Side chains at the interface of a minibinder for a polyketide cyclase

The binder covers a largely hydrophobic surface of the polyketide cyclase from Streptomyces purpureus, formed by a helix and neighboring strands and bordered by loops with charged and polar residues. It is a three-helix minibinder of 69 residues. Every structure here is a prediction, and each effect on binding is computed from those structures, not measured.

Target sequence: MWEYERTEDVEVSRAVVWPWYSQVGLWARWDDEVHEVELDGPFAEGVAGRLTLKGQEPVPFRLTDVEEGVCFTTRTPVPGAELRFAHRLTDLPGGGTRITHQAAIEGLGAAGLVPVLAPSIEAGLPMALRSLARTVAHEGTAGSPDVKD

Starting binder: MSERARRIRRLVERVYEYLKENGKEEEADELADFFERFEEYLDDPEYFDEFKEEIIRLMAKFLRPALRI

Predicted complex (target, then binder):
Amino acid sequence: MWEYERTEDVEVSRAVVWPWYSQVGLWARWDDEVHEVELDGPFAEGVAGRLTLKGQEPVPFRLTDVEEGVCFTTRTPVPGAELRFAHRLTDLPGGGTRITHQAAIEGLGAAGLVPVLAPSIEAGLPMALRSLARTVAHEGTAGSPDVKD
Amino acid sequence: MSERARRIRRLVERVYEYLKENGKEEEADELADFFERFEEYLDDPEYFDEFKEEIIRLMAKFLRPALRI
């Protein structure tokens, strides 16, 4: 099974980071490819949404493995398989947070899609993760009103 | 027909059906036209690697909207 994972460590707590996931309108502020995100309900297990990248049509996803302040996963249909992006926050000694993003392709058609999808994911995931890390470190350090929710 | 040729045909068919099901008719037609032009050369070692590189590039282009978050 193909999996691709990266981490970034930040000096702010999980409580500071989590709103940047759970408030999906903020995704565009840390992922520069994102134009718009819609959810059909609260940020919770099983809720469906649509992600629209700049210049693209909306793509459906559903949320799974949602645990407040800890983790969530988006799942998106792809040809004969499912693309999974998992996000996890873990505490570091001293009060900081390790942010982990992982991509995987699951299903019977997954192996054939790896050479098609992996190069773009491997280019994009680290950049988006680094941008998130910089964003939360700057906004949390500056007392950003976005983290009061 | 070689096993590698059968694998790429199946992959292209799955991507084609996905594009059709998701309203991406123009992309699906472009993929089908590209594959049709080269289908008879899938068992030719001189063309296979180049064809594979190009068809993968085309499929990656059309599936790009699914690659984030």
């Amino acid at each position: 099974m193909w999996e691709y994972e990266r981490t970034e460590d930040v000096e702010v707590s999980r409580a500071v980071v989590w709103p940047w996931y759970s408030q999906v309108g903020l995704w565009a502020r840390w992922d520069d490819e994102v134009h718009e995100v819609e959810l059909d309900g609260p940020f919770a297990e099983g809720v469906a949404g649509r992600l629209t990248l700049k210049g693209q049509e909306p793509v459906p996803f559903r949320l799974t493995d949602v645990e407040e302040g800890v983790c969530f996963t988006t799942r998106t249909p792809v040809p004969g398989a499912e693309l999974r992006f998992a996000h996890r926050l873990t505490d570091l000694p001293g009060g900081g947070t390790r942010i982990t993003h992982q991509a995987a392709i699951e299903g019977l058609g997954a192996a054939g899609l790896v050479p098609v999808l992996a190069p773009s994911i491997e280019a994009g995931l680290p950049m988006a993760l680094r941008s998130l890390a910089r964003t939360v470190a700057h906004e949390g350090t500056a007392g950003s009103p976005d983290v009061k929710d | 027909m070689s096993e590698r040729a059968r694998r790429i045909r199946r992959l292209v068919e799955r991507v084609y059906e996905y594009l059709k099901e998701n309203g991406k008719e123009e992309e699906a037609d472009e993929l089908a036209d590209f594959f049709e032009r080269f289908e008879e050369y899938l068992d030719d070692p001189e063309y296979f690697d180049e064809f594979k590189e190009e068809i993968i590039r085309l499929m990656a282009k059309f599936l790009r909207p699914a690659l984030r978050i």

At the start, L11 in the binder's first helix rests on target G112 and L113, while V15 and Y18 meet target P79. In the third helix, I56, M59 and A60 gather around target V116, and L63 and L67 reach target L117. Binder R64 and R68 form salt bridges with target E33 and D31, respectively. All mutations are in the binder, and each variant is built on and compared with the template, meaning the best design so far.

R14A/Y18W/I56Y/I69A is predicted to be roughly neutral, so the template stays. In the first helix, W18 keeps the tyrosine's hydrogen bond to the backbone of target P77 and adds packing against that residue, while position 14 has little contact either way. Y56 covers target P115 and V116 as isoleucine does. At the C terminus, A69 gives up target W27, W30 and D31 and sits against target T74, with a backbone hydrogen bond to target H87. Gains and losses may cancel, or each may be small.

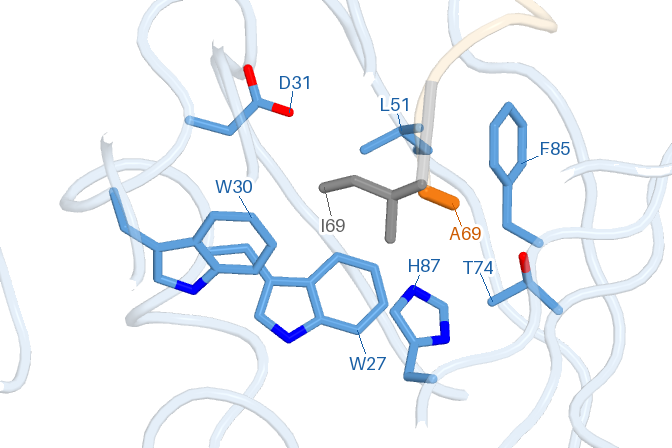
I69A near target W27, W30, D31, T74 and H87, with the old side chain gray, the new one orange and target residues blue. These views use one predicted model apiece and draw its polar contacts as dashes; a bond that most other predictions lack is treated as absent in the text.

With R14E/Y18G, predicted affinity is much lower. Position 14 remains marginal, but glycine loses the hydrogen bond to target P77 and the packing on target V78, and only grazes target P79. Binder I56 also loses target P115. Removing the ring is the likelier cause, since aromatic faces pack well on proline and glycine also tends to destabilize a helix.

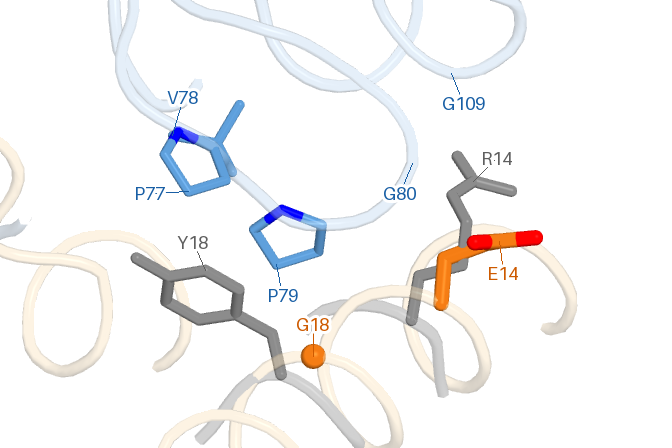
Y18G and R14E beside target P77, V78, P79 and G80.

I56A/L63F/R68V/I69L is far less likely to bind, by the model, which cannot place it reliably. With no new contacts to read, the template offers the only clues. Valine cannot reproduce the salt bridge from binder R68 to target D31, alanine offers less to target P115 and V116, and phenylalanine may crowd the space by target P79 and L117. Any of these could contribute.

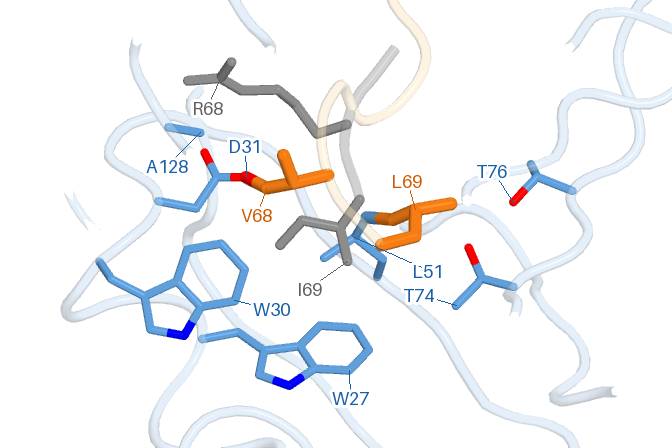
I69L and R68V with target W27, W30, D31, L51 and T74.

M59P/R68N is also expected to reduce affinity sharply and yields no dependable complex. Proline lacks the backbone NH that a helix needs, and here it replaces a third-helix residue lying on target V116. Asparagine is neutral and shorter than arginine, so it cannot form the salt bridge with target D31. Both are plausible liabilities.

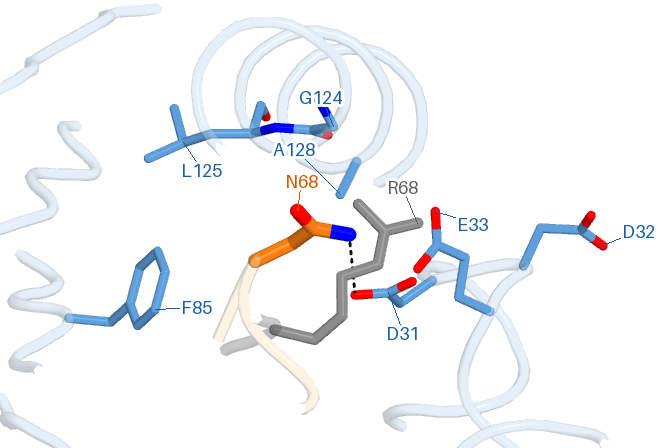
R68N with target D31, E33 and G124.

Predicted affinity increases with E26A/A66V, which becomes the template. Position 26, in the second helix, has no consistent target contact before or after. Near the end of the third helix, A66 only brushes a hydrophobic patch, whereas valine packs against target V59, T76, V78 and L83. Its two extra methyl groups probably fill space left by alanine, though E26A could contribute indirectly.

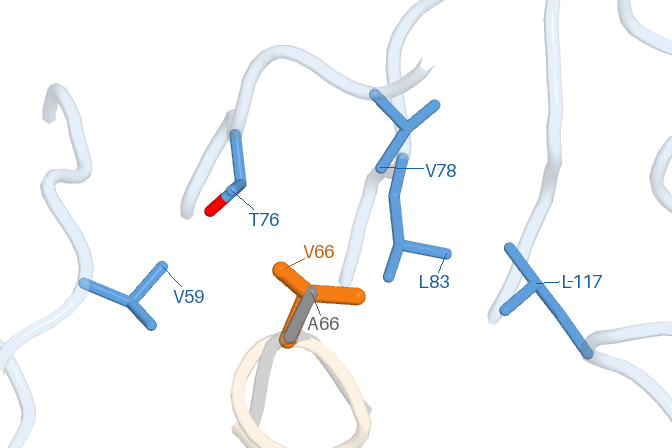
A66V among target V59, T76, V78, L83 and L117.

M59V/A60P is predicted to be strongly deleterious and is not kept. Both new residues still touch target V116, and binder P65 gains target V59. However, binder I56 loses both target P115 and V116, and binder L67 loses target S120. Losses on either side of the mutations suggest that proline, perhaps helped by the branched valine, distorts or shifts the third helix.

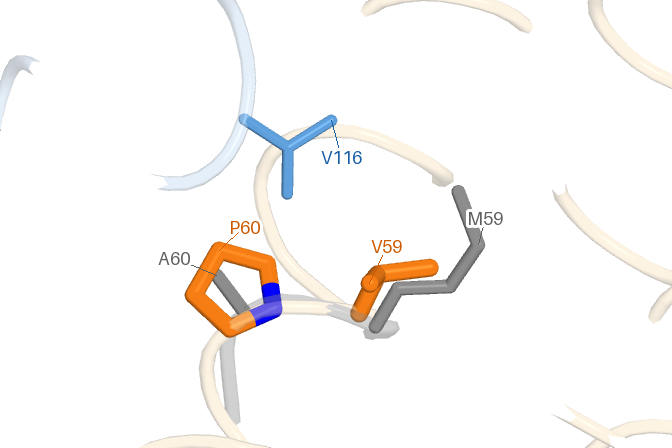
A60P and M59V next to target V116.

For L67Y/I69M, predicted affinity is lower than the template's. Leucine at 67 lies against target L117, S120 and I121; tyrosine keeps S120 and reaches target G124 but leaves the two hydrophobic partners. M69 trades target W27, W30 and D31 for target L51, F61, T74 and F85, while binder V66 loses target T76. The new contacts apparently do not make up for those given up.

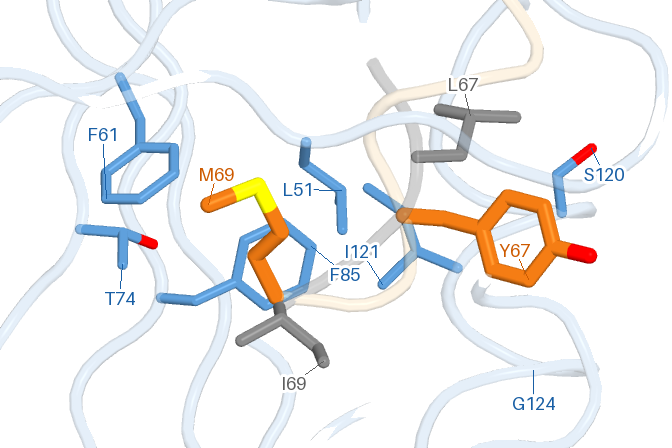
I69M and L67Y with target L51, F61, F85, S120, I121 and G124.

L11M/Y18F/I56S/A60I is expected to reduce affinity greatly. F18 still covers target P77, V78 and P79 but lacks the hydroxyl for the hydrogen bond. The small, polar S56 loses target P115 and hardly reaches target V116. M11 exchanges target L113 for V116, which the bulkier I60 also touches. Further along, binder L67 loses target S120 and binder R68 loses its hydrogen bond to target G124. The cost may be spread over several sites.

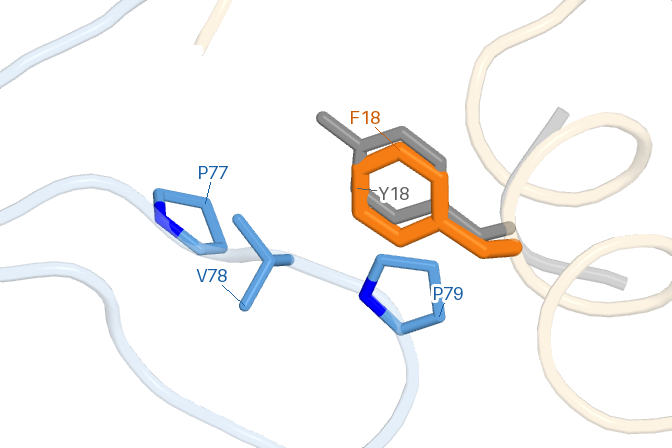
Y18F against target P77, V78 and P79.

M59F/L63R makes binding much less likely, by the model, and no convincing pose emerges. In the template, these third-helix residues cover target V116, P79 and L117. Arginine would bring a charge into that nonpolar region, and phenylalanine is less adaptable than methionine, so either could upset the fit.

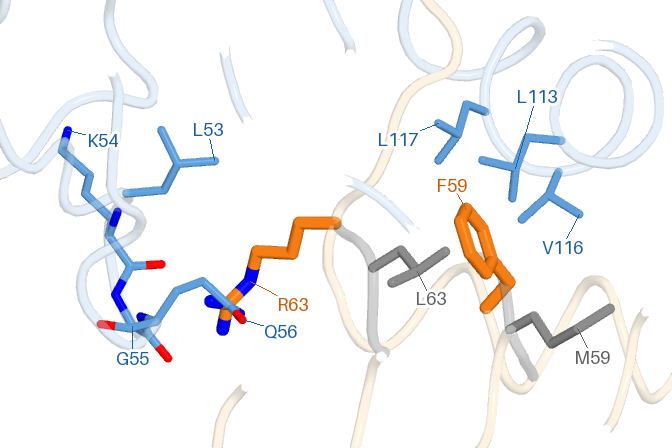
L63R and M59F, laid onto the earlier design's pose, with target Q56, L113, V116 and L117.

Predicted affinity decreases steeply with Y18V/I69Q, again without a trustworthy pose. Valine has neither the ring that covers target V78 and P79 nor a side-chain donor for the backbone of target P77. Glutamine puts a polar group where isoleucine meets target W27 and W30. The two effects cannot be separated.

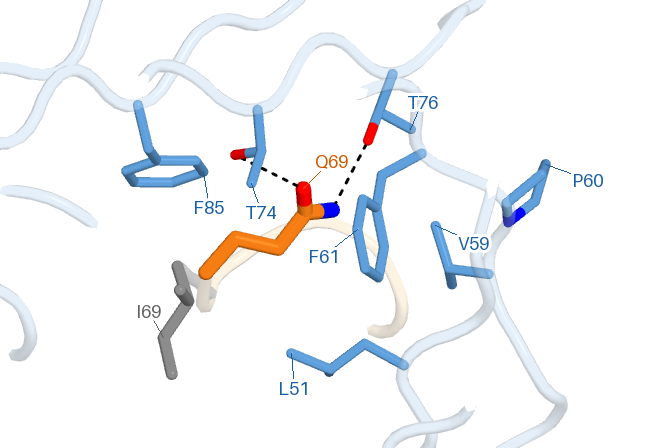
I69Q with target L51, F61, T74 and F85.

Y18Q/A60M/L67E/R68N is predicted to be highly deleterious, and its placement is uncertain too. It removes the ring at 18 and the charge that pairs with target D31, adds bulk by target V116, and puts an acid where leucine meets target L117 and I121. The resulting shift toward negative charge seems a poor match for target D31 and E33.

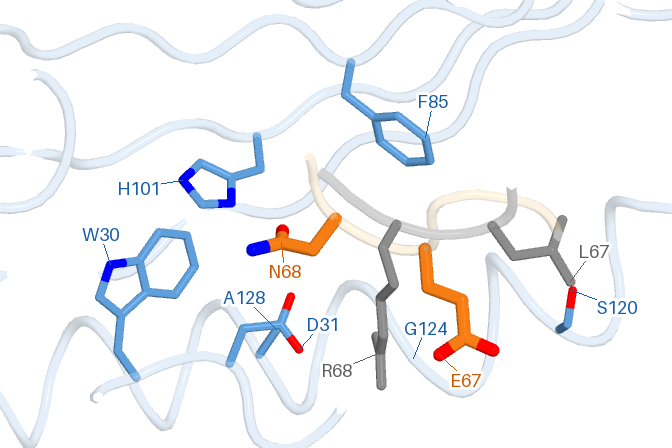
R68N and L67E with target W30, D31, S120 and G124.

E27R/I69A is more likely to bind, by the model, and is carried forward as the template. Binder E27, in the second helix, has no lasting target contact, but arginine forms a salt bridge with target E57, which binder P65 now touches too. A69 only skims target L51, T74 and F85, and binder R68 loses its hydrogen bond to target G124. The new charge pair is the clearest explanation, although the smaller terminal residue may also help.

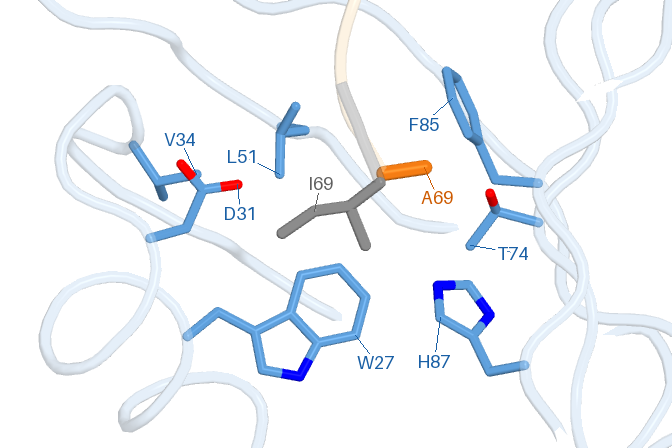
I69A with target W27, D31, L51, T74 and F85.

R14A/Y18W/N22Y/K24M is expected to enhance affinity, and the template takes on all four mutations. A14 settles against target P79, which arginine only grazes. W18 retains the hydrogen bond to target P77 and spreads over target V59, P77, V78 and P79. At the end of the first helix, Y22 reaches target P60, where asparagine has no stable contact. In the following loop, M24 still lies against target E57 but gives up lysine's salt bridge. Binder R27 now hydrogen bonds to target Q56, and binder V66 exchanges target V59 for L117.

Broader nonpolar coverage probably explains the gain. R14A and Y18W also belong to the earlier neutral variant, so the difference may lie in the accompanying mutations or the changed template.

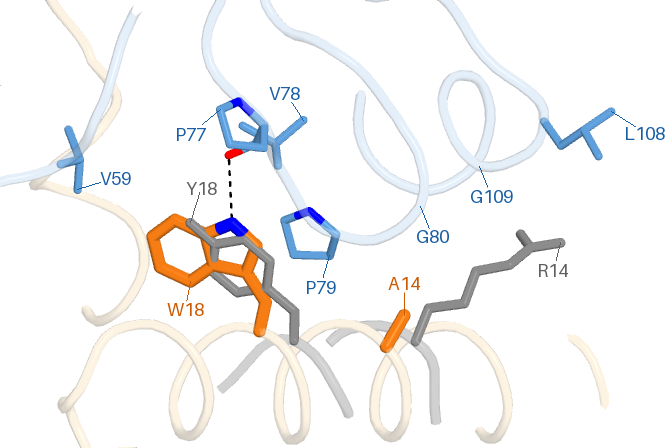
Y18W and R14A with target V59, P77, V78 and P79.

M24K/R27H/P65S/A69L lowers predicted affinity, leaving the template unchanged. The restored lysine scarcely reaches target E57, and the shorter H27 loses the hydrogen bond to target Q56, while S65 touches Q56 as proline does. L69 adds packing on target W27, L51, F61 and F85. That extra packing does not rescue the variant, perhaps because the hold on target Q56 and E57 matters more.

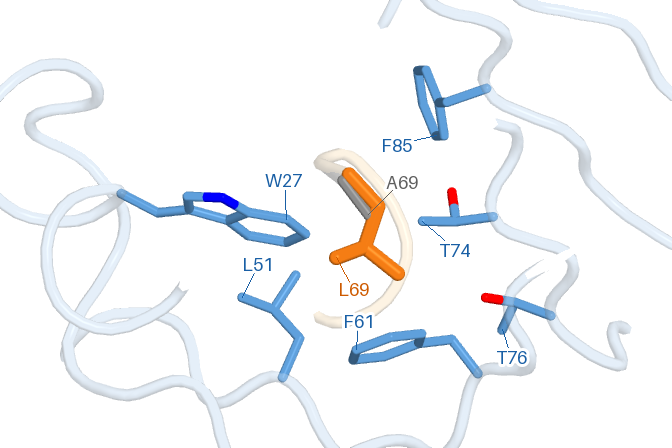
A69L among target W27, L51, F61, T74 and F85.

With I56Y/R64L/L67E/A69Q, predicted affinity falls a long way. Y56 keeps target P115 and V116, but the binder's C-terminal end rearranges. L64 moves onto target L117 and I121, giving up arginine's salt bridge to target E33 and hydrogen bond to the backbone of target K54. E67 leaves target S120 for W30 and hydrogen bonds to target H87 and H101, while Q69 makes only glancing contacts. Binder V66 loses target V78 and L117, and binder P65 loses target Q56. The new arrangement seems to be a poor substitute for the old.

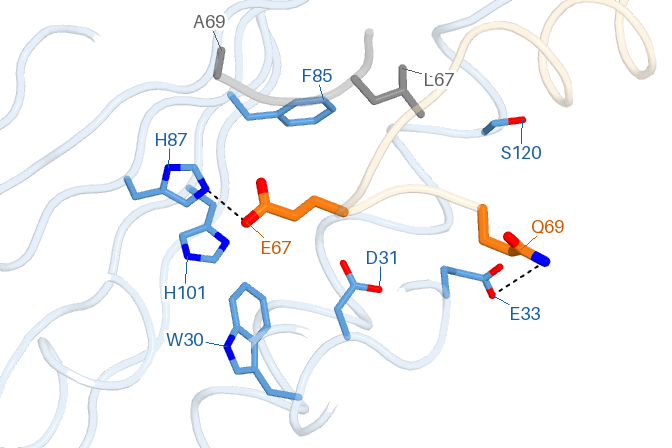
L67E and A69Q, with the old binder laid onto the new pose, near target W30, E33, H87, H101 and S120.

D29E/E40P/F51L/K61E leaves predicted affinity about the same and is not adopted. These second- and third-helix positions make no regular contact with the target before or after, which probably explains why even a proline and a charge reversal pass with little effect.

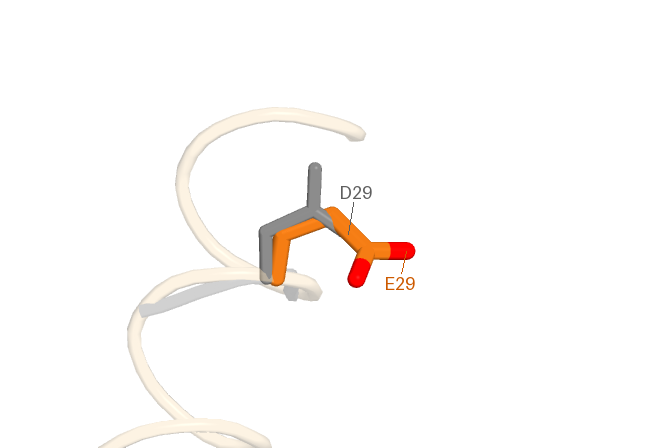
D29E, with no target residue close enough to be drawn.

The best design overall carries R14A/Y18W/N22Y/K24M/E26A/E27R/A66V/I69A. Its predicted affinity is much higher than that of the starting binder, and its interface is modelled with confidence.

Final binder: MSERARRIRRLVEAVYEWLKEYGMEARADELADFFERFEEYLDDPEYFDEFKEEIIRLMAKFLRPVLRA

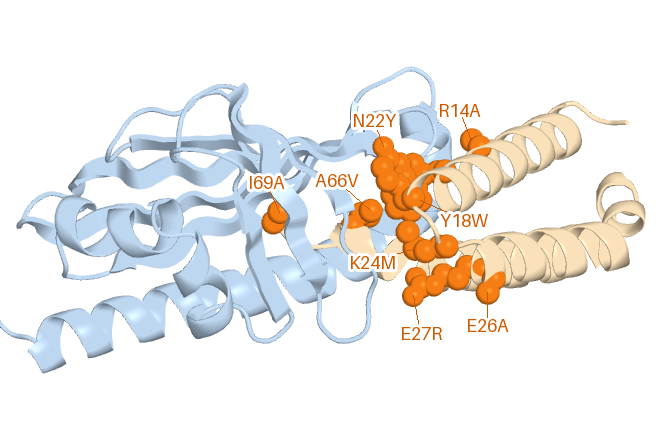
The whole final complex, with the target pale blue, the binder pale orange and side chains that differ from the start as orange spheres.

Because the mutations come in groups, preferences at single positions remain inferences. In the binder's first helix, the predictions favor a large aromatic that can donate a hydrogen bond at 18, tryptophan or tyrosine, over target P77 to P79. Alanine at 14 and tyrosine at 22 extend that coverage. Along the target helix, they favor keeping hydrophobic binder residues at 11, 56, 59, 63 and 67, with alanine at 60. Valine at binder 66 suits the patch at target T76, V78 and L83, and alanine suffices at binder 69.

At the polar border, the predictions favor binder arginines at 64 and 68 for target E33 and D31, and at 27 for the loop bearing target Q56 and E57. They disfavor variants that put proline at binder 59 or 60, introduce charge at 63 or 67, remove the ring at 18, or replace those arginines.